# Side-chain swaps in a minibinder against a Succinimonas FeoA family protein

The binder covers the exposed edge of a β-strand on its target, a FeoA family protein from Succinimonas, along with a largely nonpolar patch on one side and helices bearing charged residues on the other.

Target sequence: MLFSELKSGQVAEIKAIKAGELHARRLYEMGFLPHTRISLEHVATLGSPVIAGIRGFCIVLGKKDADSIEVEVISE

Starting binder, 76 residues: QSLVELFREAVERAVREGLRGVFVRVEYDSEEEVAALLRLYLEIEERYRDVLEVDADAEEDEDGYSYFYLYAYLKQ

Here is the predicted structure of the unmutated complex.
Amino acid sequence: MLFSELKSGQVAEIKAIKAGELHARRLYEMGFLPHTRISLEHVATLGSPVIAGIRGFCIVLGKKDADSIEVEVISE
Amino acid sequence: QSLVELFREAVERAVREGLRGVFVRVEYDSEEEVAALLRLYLEIEERYRDVLEVDADAEEDEDGYSYFYLYAYLKQ
């Protein structure tokens, strides 16, 4: 499933980045790597941007990036 | 919810949880959006200068998408 499809409070593991080469490279450089834990901390009223928790940072992500991160839910 | 409010939420979470900081990565596609993002940067820098070290950048990747970045590290 995509990171954008999570509900607030869910924790997941990154499976892959489903984007073109440049977008994927940028996300990899920011630490969005396979097998990395990522949480959805908050969703804006209109569904984007969102607040993600990853690797000791909070990251405010736009919809395009949130739609590009394939995840598997670990817990609710 | 405005981007300023969402950023404030992210900062509050980062402080509460002892995280390293907050990043912002959002795309924009109009001069109005970029002006709003620059106002965000100025407001954040002024409001949080005692707590955060803040920097901003913007770039167009080779796909033609324009991205705004804000990097906010919690001061120790």

Binder strand 1 pairs with the target backbone from G56 to G62. Binder helix 1 lies over target P49, I51 and V60, while strands 2 and 3 reach toward the target's helices. All structures and binding effects here are computed, and none has been tested by experiment. Each mutant is built on and compared with the template, the best design so far.

## V24A+D61N+Y65D

For binding to the target, V24A+D61N+Y65D is predicted to be harmful. On strand 1, A24 still meets target V60, with less nonpolar surface to offer. N61 loses a faint contact with target H23, and D65 on strand 3 replaces aromatic packing against target K64 with a salt bridge. Binder F23 also leaves target F57. The new charge pair apparently cannot offset the losses, though no single swap can be blamed.

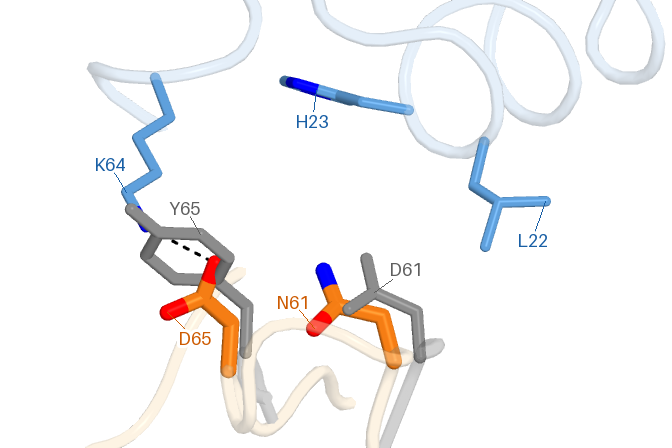
Y65D and D61N near target L22, H23 and K64, with old side chains gray, new ones orange and target residues blue. In every panel, a dashed line is a polar contact in that particular model; the description keeps to bonds found in a majority of the models.

## A10L+F23R+E27Q

The binder bearing A10L+F23R+E27Q is expected to engage the target less tightly than the template does. R23 keeps the strand pairing and adds a hydrogen bond to the backbone of target M30, while Q27 loses a marginal contact with target K64. L10 still meets target I51, but its helix neighbors let go: L6 of target H42 and P49, and E9 of I51. The larger leucine may be displacing helix 1.

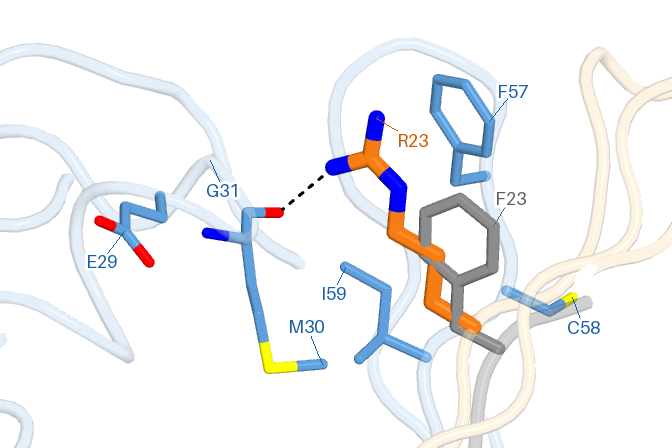
F23R beside target M30, F57 and I59.

## Y67S

After Y67S, the binder is predicted to bind far more loosely. This strand 3 tyrosine only brushes target H23, K64 and D65, and serine makes no lasting contact. Yet binder R25 loses its backbone hydrogen bonds to target V60 and G62. The ring probably supports the neighboring strand in its pairing position.

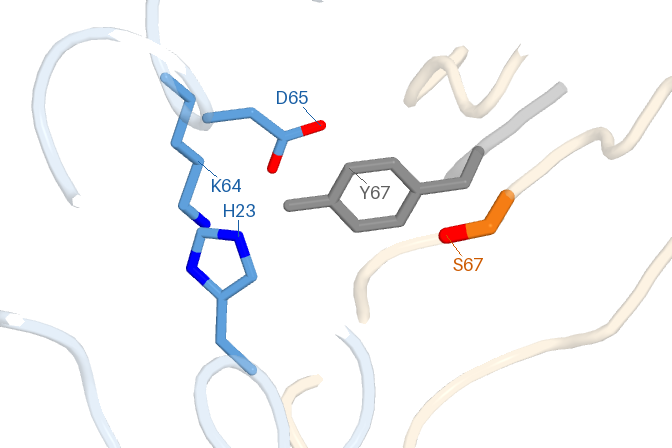
Y67S near target H23, K64 and D65.

## R13S+L19V+V26A

In the model, R13S+L19V+V26A probably impairs recognition of the target severely. In the template, R13 on helix 1 forms a salt bridge with target E41, L19 in a loop rests on target G56, and V26 on strand 1 meets target P49. All three side chains shrink, and the mutant cannot be placed reliably on the target, so its contacts offer no way to divide the blame.

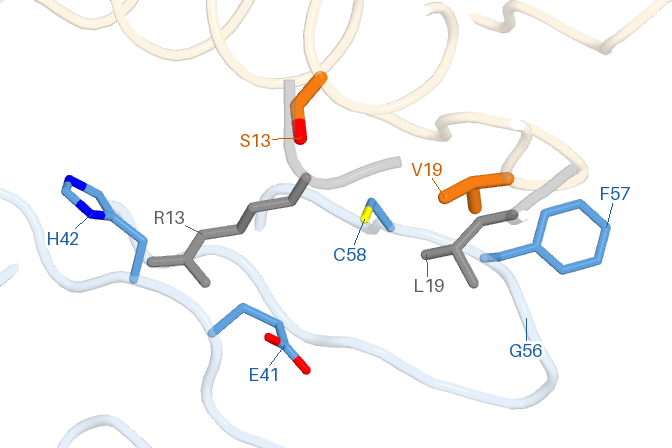
L19V and R13S near target E41, G56, F57 and C58.

## L3V+A10L+D55E

With L3V+A10L+D55E, predicted affinity for the target falls sharply. V3 on helix 1 loses a light touch on target V60, and binder position 55 stays out of contact. L10 meets target I51, while binder L6 and E9 lose the same packing as in the earlier A10L mutant. The repetition casts suspicion on the leucine without isolating it.

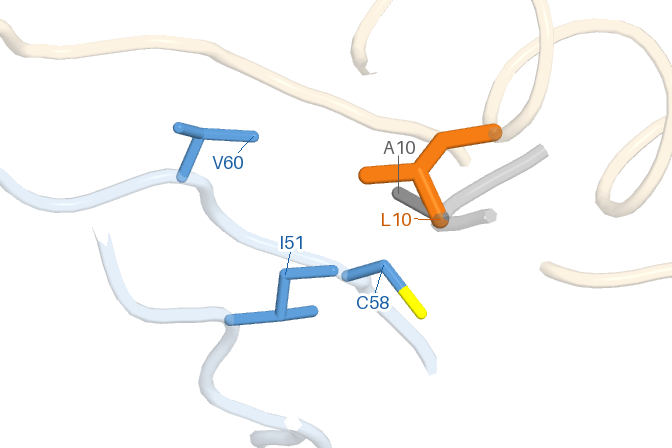
A10L facing target I51, C58 and V60.

## F23G

With F23G, the binder likely ranks above the template. Removing this strand 1 ring gives up packing on target F57 and I59, but the backbone hydrogen bonds to target C58 and V60 survive. Binder Y71 now reaches target M30, perhaps using the vacated space. Binder L6 and V22 also lose packing, so the contacts do not fully explain the gain. F23G enters the template.

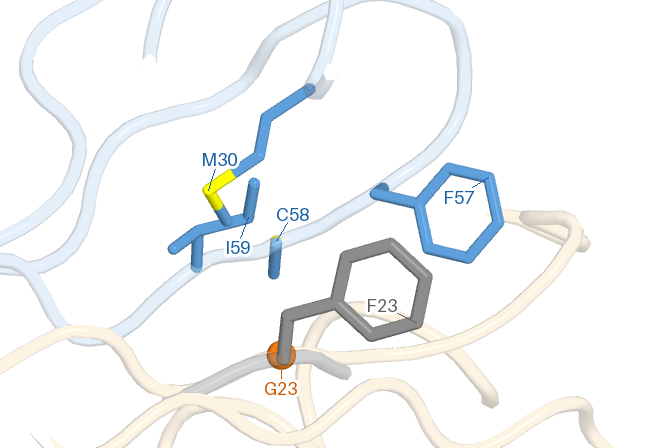
F23G beside target M30, F57, C58 and I59.

## R20S

For binding to the target, R20S is predicted to be inconsequential. Serine in this binder loop keeps the backbone hydrogen bond to target G56 and still meets target F57, losing only the packing on G56. The position seems to contribute mainly through its backbone. The template keeps R20.

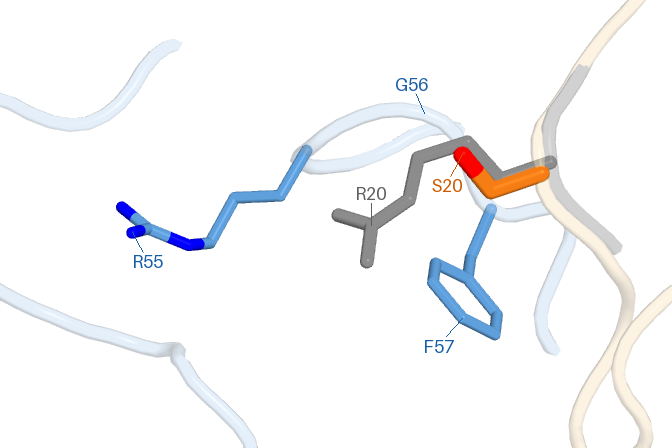
R20S near target R55, G56 and F57.

## E9W+V22A+E62H

The binder bearing E9W+V22A+E62H is modeled to hold the target less tightly than the template does. W9 spreads from target I51 onto E41 and H42, while binder R13 loses its packing and backbone contact at E41. A22, like valine, only grazes the target. In the binder loop, H62 gives up the glutamate's hydrogen bonds to the backbone of target G20, E21 and H23. The lost polar contacts may outweigh the added aromatic surface.

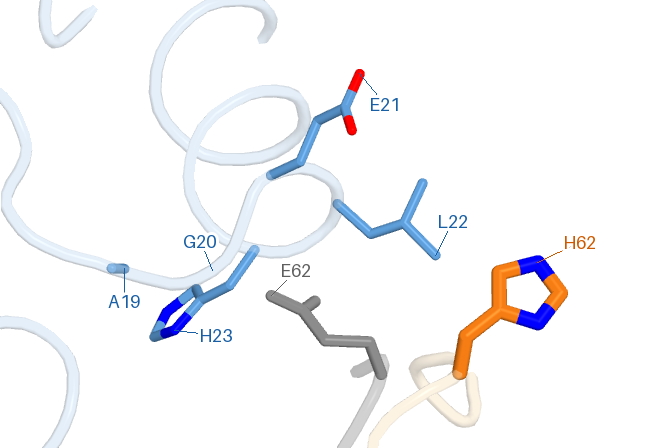
E62H beside target G20, E21, L22 and H23.

## V22M

After V22M, binding is expected to be much looser. Methionine on strand 1 sits more firmly against target C58 than valine does, but binder A10 loses target I51. The longer side chain plausibly crowds the space between strand 1 and helix 1, pushing the helix from its seat.

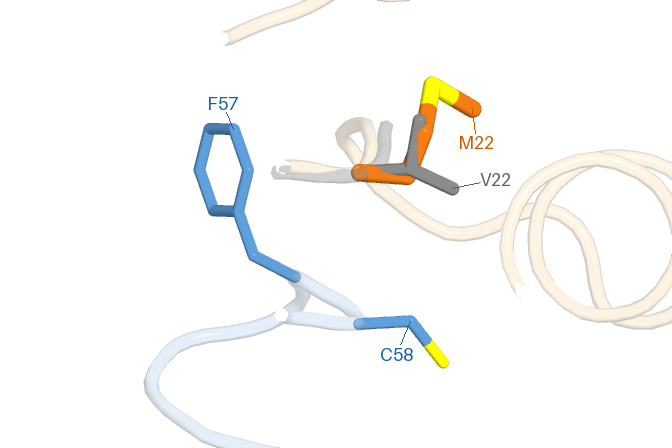
V22M next to target F57 and C58.

## Y71S

By the model's estimate, Y71S probably leaves recognition of the target intact. Serine on strand 3 forfeits the tyrosine's packing and hydrogen bond at target M30. Meanwhile, binder L6 gains target I51 and binder R13 gains target C58, which may compensate. The template keeps Y71.

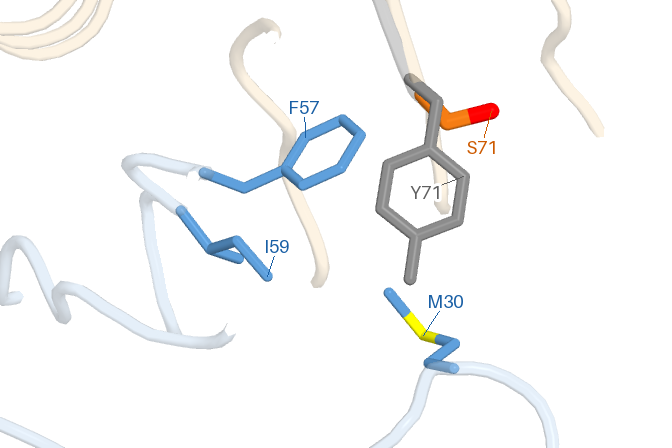
Y71S near target M30, F57 and I59.

## R25S

Given R25S, affinity for the target is predicted to increase. Serine on strand 1 preserves the backbone pairing with target V60 and G62 and replaces the salt bridge to target D65 with a hydrogen bond. Binder Y67 now settles against target H23, and binder Y69 against target R26. A short polar side chain seems to let the sheet come closer, and it removes a positive charge near R26. R25S is carried forward.

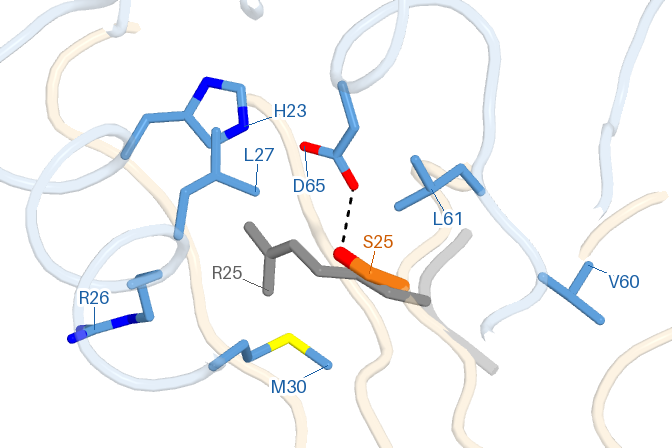
R25S among target H23, R26, M30, V60 and D65.

## A10L

With A10L alone, the binder likely ranks far below the template. Leucine adds target C58 to its contact with I51, but binder Q1 loses its hydrogen bond to target H42, and binder L6 leaves target A44 and P49. With the swap isolated, the best reading is that extra bulk here levers away the start of helix 1.

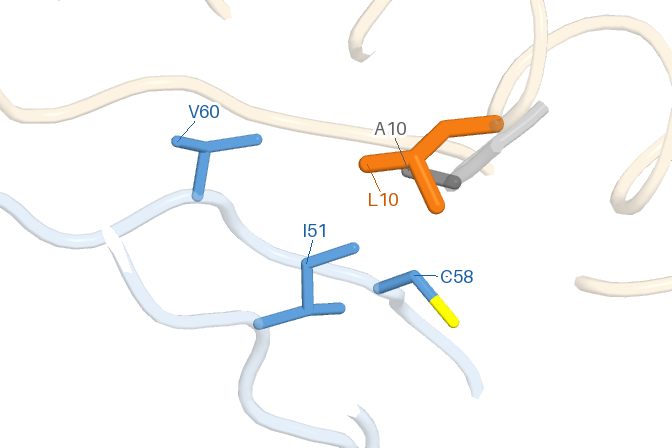
A10L against target I51, C58 and V60.

## A10L+E53D+Y69F

For binding to the target, A10L+E53D+Y69F is computed to be harmful. Binder Q1 and L6 lose the same contacts as with A10L alone, and position 53 stays off the interface. On strand 3, F69 keeps target R26 and trades M30 for L22. New polar contacts, including a salt bridge from binder D57 to target R26, may soften the leucine's cost.

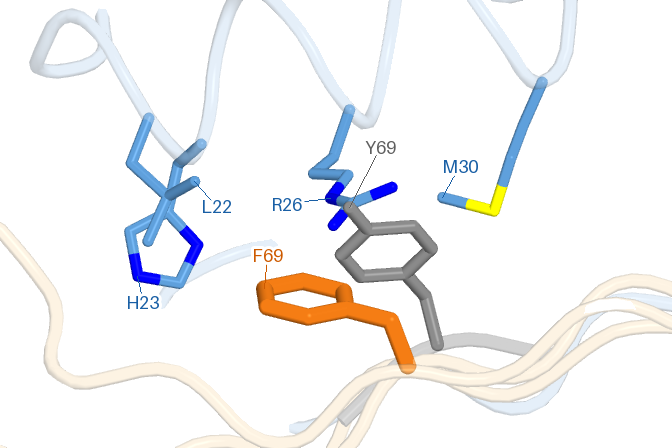
Y69F near target L22, H23, R26 and M30.

## Y69F

The binder bearing only Y69F is predicted to engage the target less tightly than the template does. The ring still lies against target R26 and M30, and binder D57 again pairs with R26, but binder S25 loses target M30 and binder L19 loses target G56. The hydroxyl may help position the sheet on this partly polar surface, although the contacts give no direct explanation.

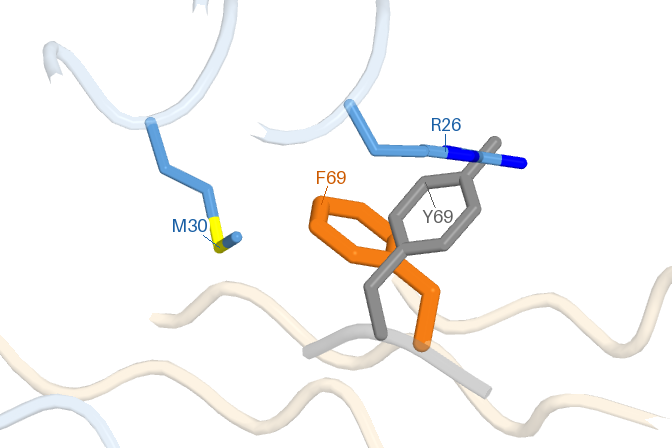
Y69F against target R26 and M30.

## E12K+G23F+E45A

After E12K+G23F+E45A, the binder is predicted to bind more tightly. The restored F23 covers target M30, F57 and I59, and binder L19 and V22 gain packing on target F57 and C58, respectively. The swaps at positions 12 and 45, on the binder's helices, make no steady target contact but leave the binder less negatively charged. Since removing F23 was favorable earlier, the ring may fit better alongside S25, or the other swaps may supply the gain. All three enter the template.

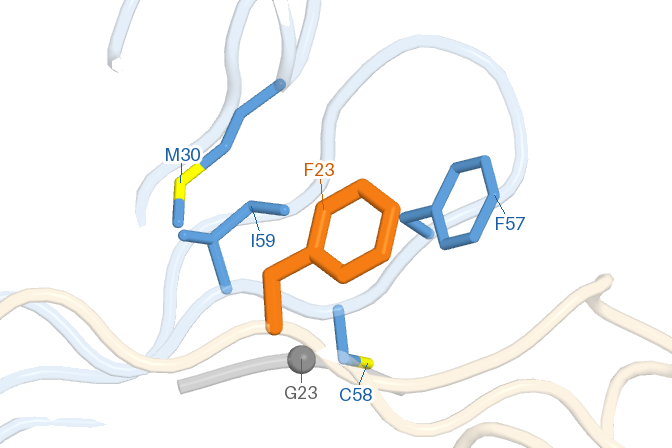
G23F beside target M30, F57, C58 and I59.

## A10S+R13S+Y71W

According to the model, A10S+R13S+Y71W probably weakens recognition of the target greatly. Polar S10 only skims the nonpolar patch around target I51, and S13 loses both the salt bridge to target E41 and the packing on C58. W71 lies against target R26 and M30 but lacks the tyrosine's hydrogen bond to R26. A loosened helix 1 is a plausible cause, though the swaps are not separated.

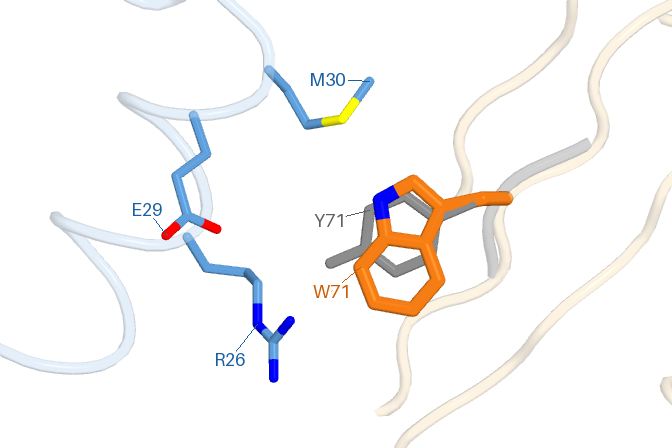
Y71W near target R26, E29 and M30.

## E27K

With E27K, affinity for the target is expected to drop steeply. The strand 1 glutamate lies against target K64 and hydrogen-bonds to its backbone. Lysine keeps the packing but loses that bond and sets one positive charge beside another, a likely source of repulsion. Binder A10, S25 and D57 also lose contacts.

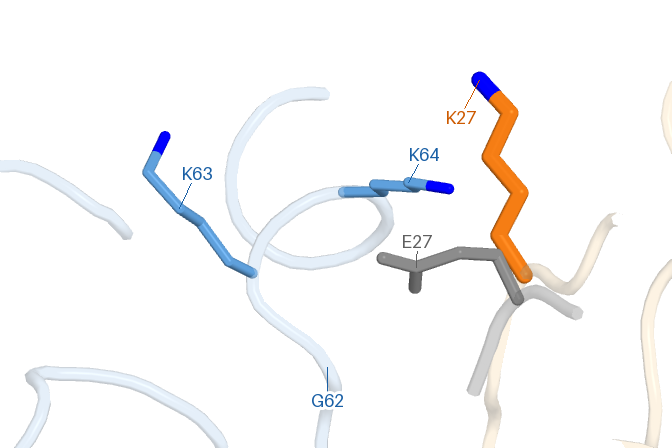
E27K near target G62, K63 and K64.

## V22Y

With V22Y, the binder likely ranks far beneath the template. Tyrosine meets target C58 as valine does, but binder E9 and A10 both leave target I51, and binder L19 leaves target F57. As with methionine, a large side chain here appears to wedge helix 1 away.

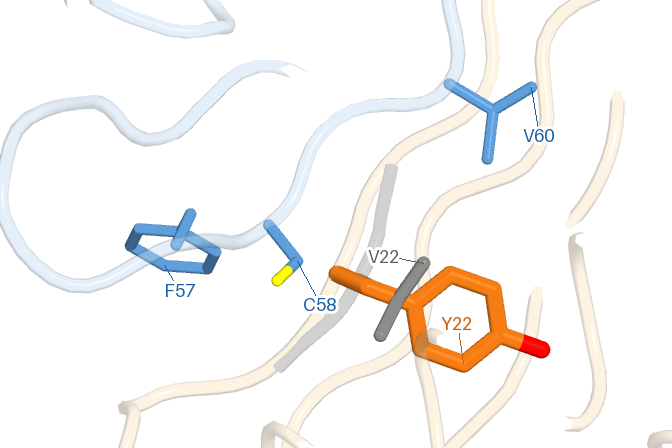
V22Y next to target F57, C58 and V60.

## What this target wants from a binder

The best design overall is the mutant from E12K+G23F+E45A. With F23 restored, it differs from the start by E12K+R25S+E45A. Its interface is modeled with confidence, and its predicted binding is far better than that of the starting design.

Final binder: QSLVELFREAVKRAVREGLRGVFVSVEYDSEEEVAALLRLYLEIAERYRDVLEVDADAEEDEDGYSYFYLYAYLKQ

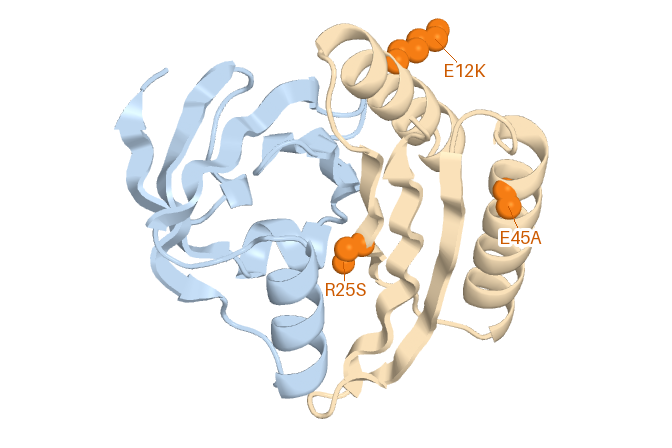
The final complex, with the target pale blue, the binder pale orange and side chains that differ from the start as orange spheres.

The predictions favor a binder whose residues 20 to 25 pair through their backbone with target G56, C58, V60 and G62. Along this stretch, position 20 accepts serine, and position 23 works as glycine or phenylalanine depending on context. Position 25 does better with serine than arginine, and position 22 favors compact valine over methionine or tyrosine.

Helix 1 is best kept close to the target, with small, nonpolar A10 against target I51 and L6 over target P49. Binder R13 opposite target E41 looks worth keeping, although it is only ever replaced alongside other swaps.

Toward the target's helices, the predictions favor glutamate at binder position 27 beside target K64, and tyrosines at 67 and 69 near target H23 and R26. Binder D57 and E59 complement R26 in the final model, while Y71 appears more dispensable. The changes to avoid are added bulk at binder positions 10 and 22, a positive charge at 27, and loss of the ring at 67 or the hydroxyl at 69.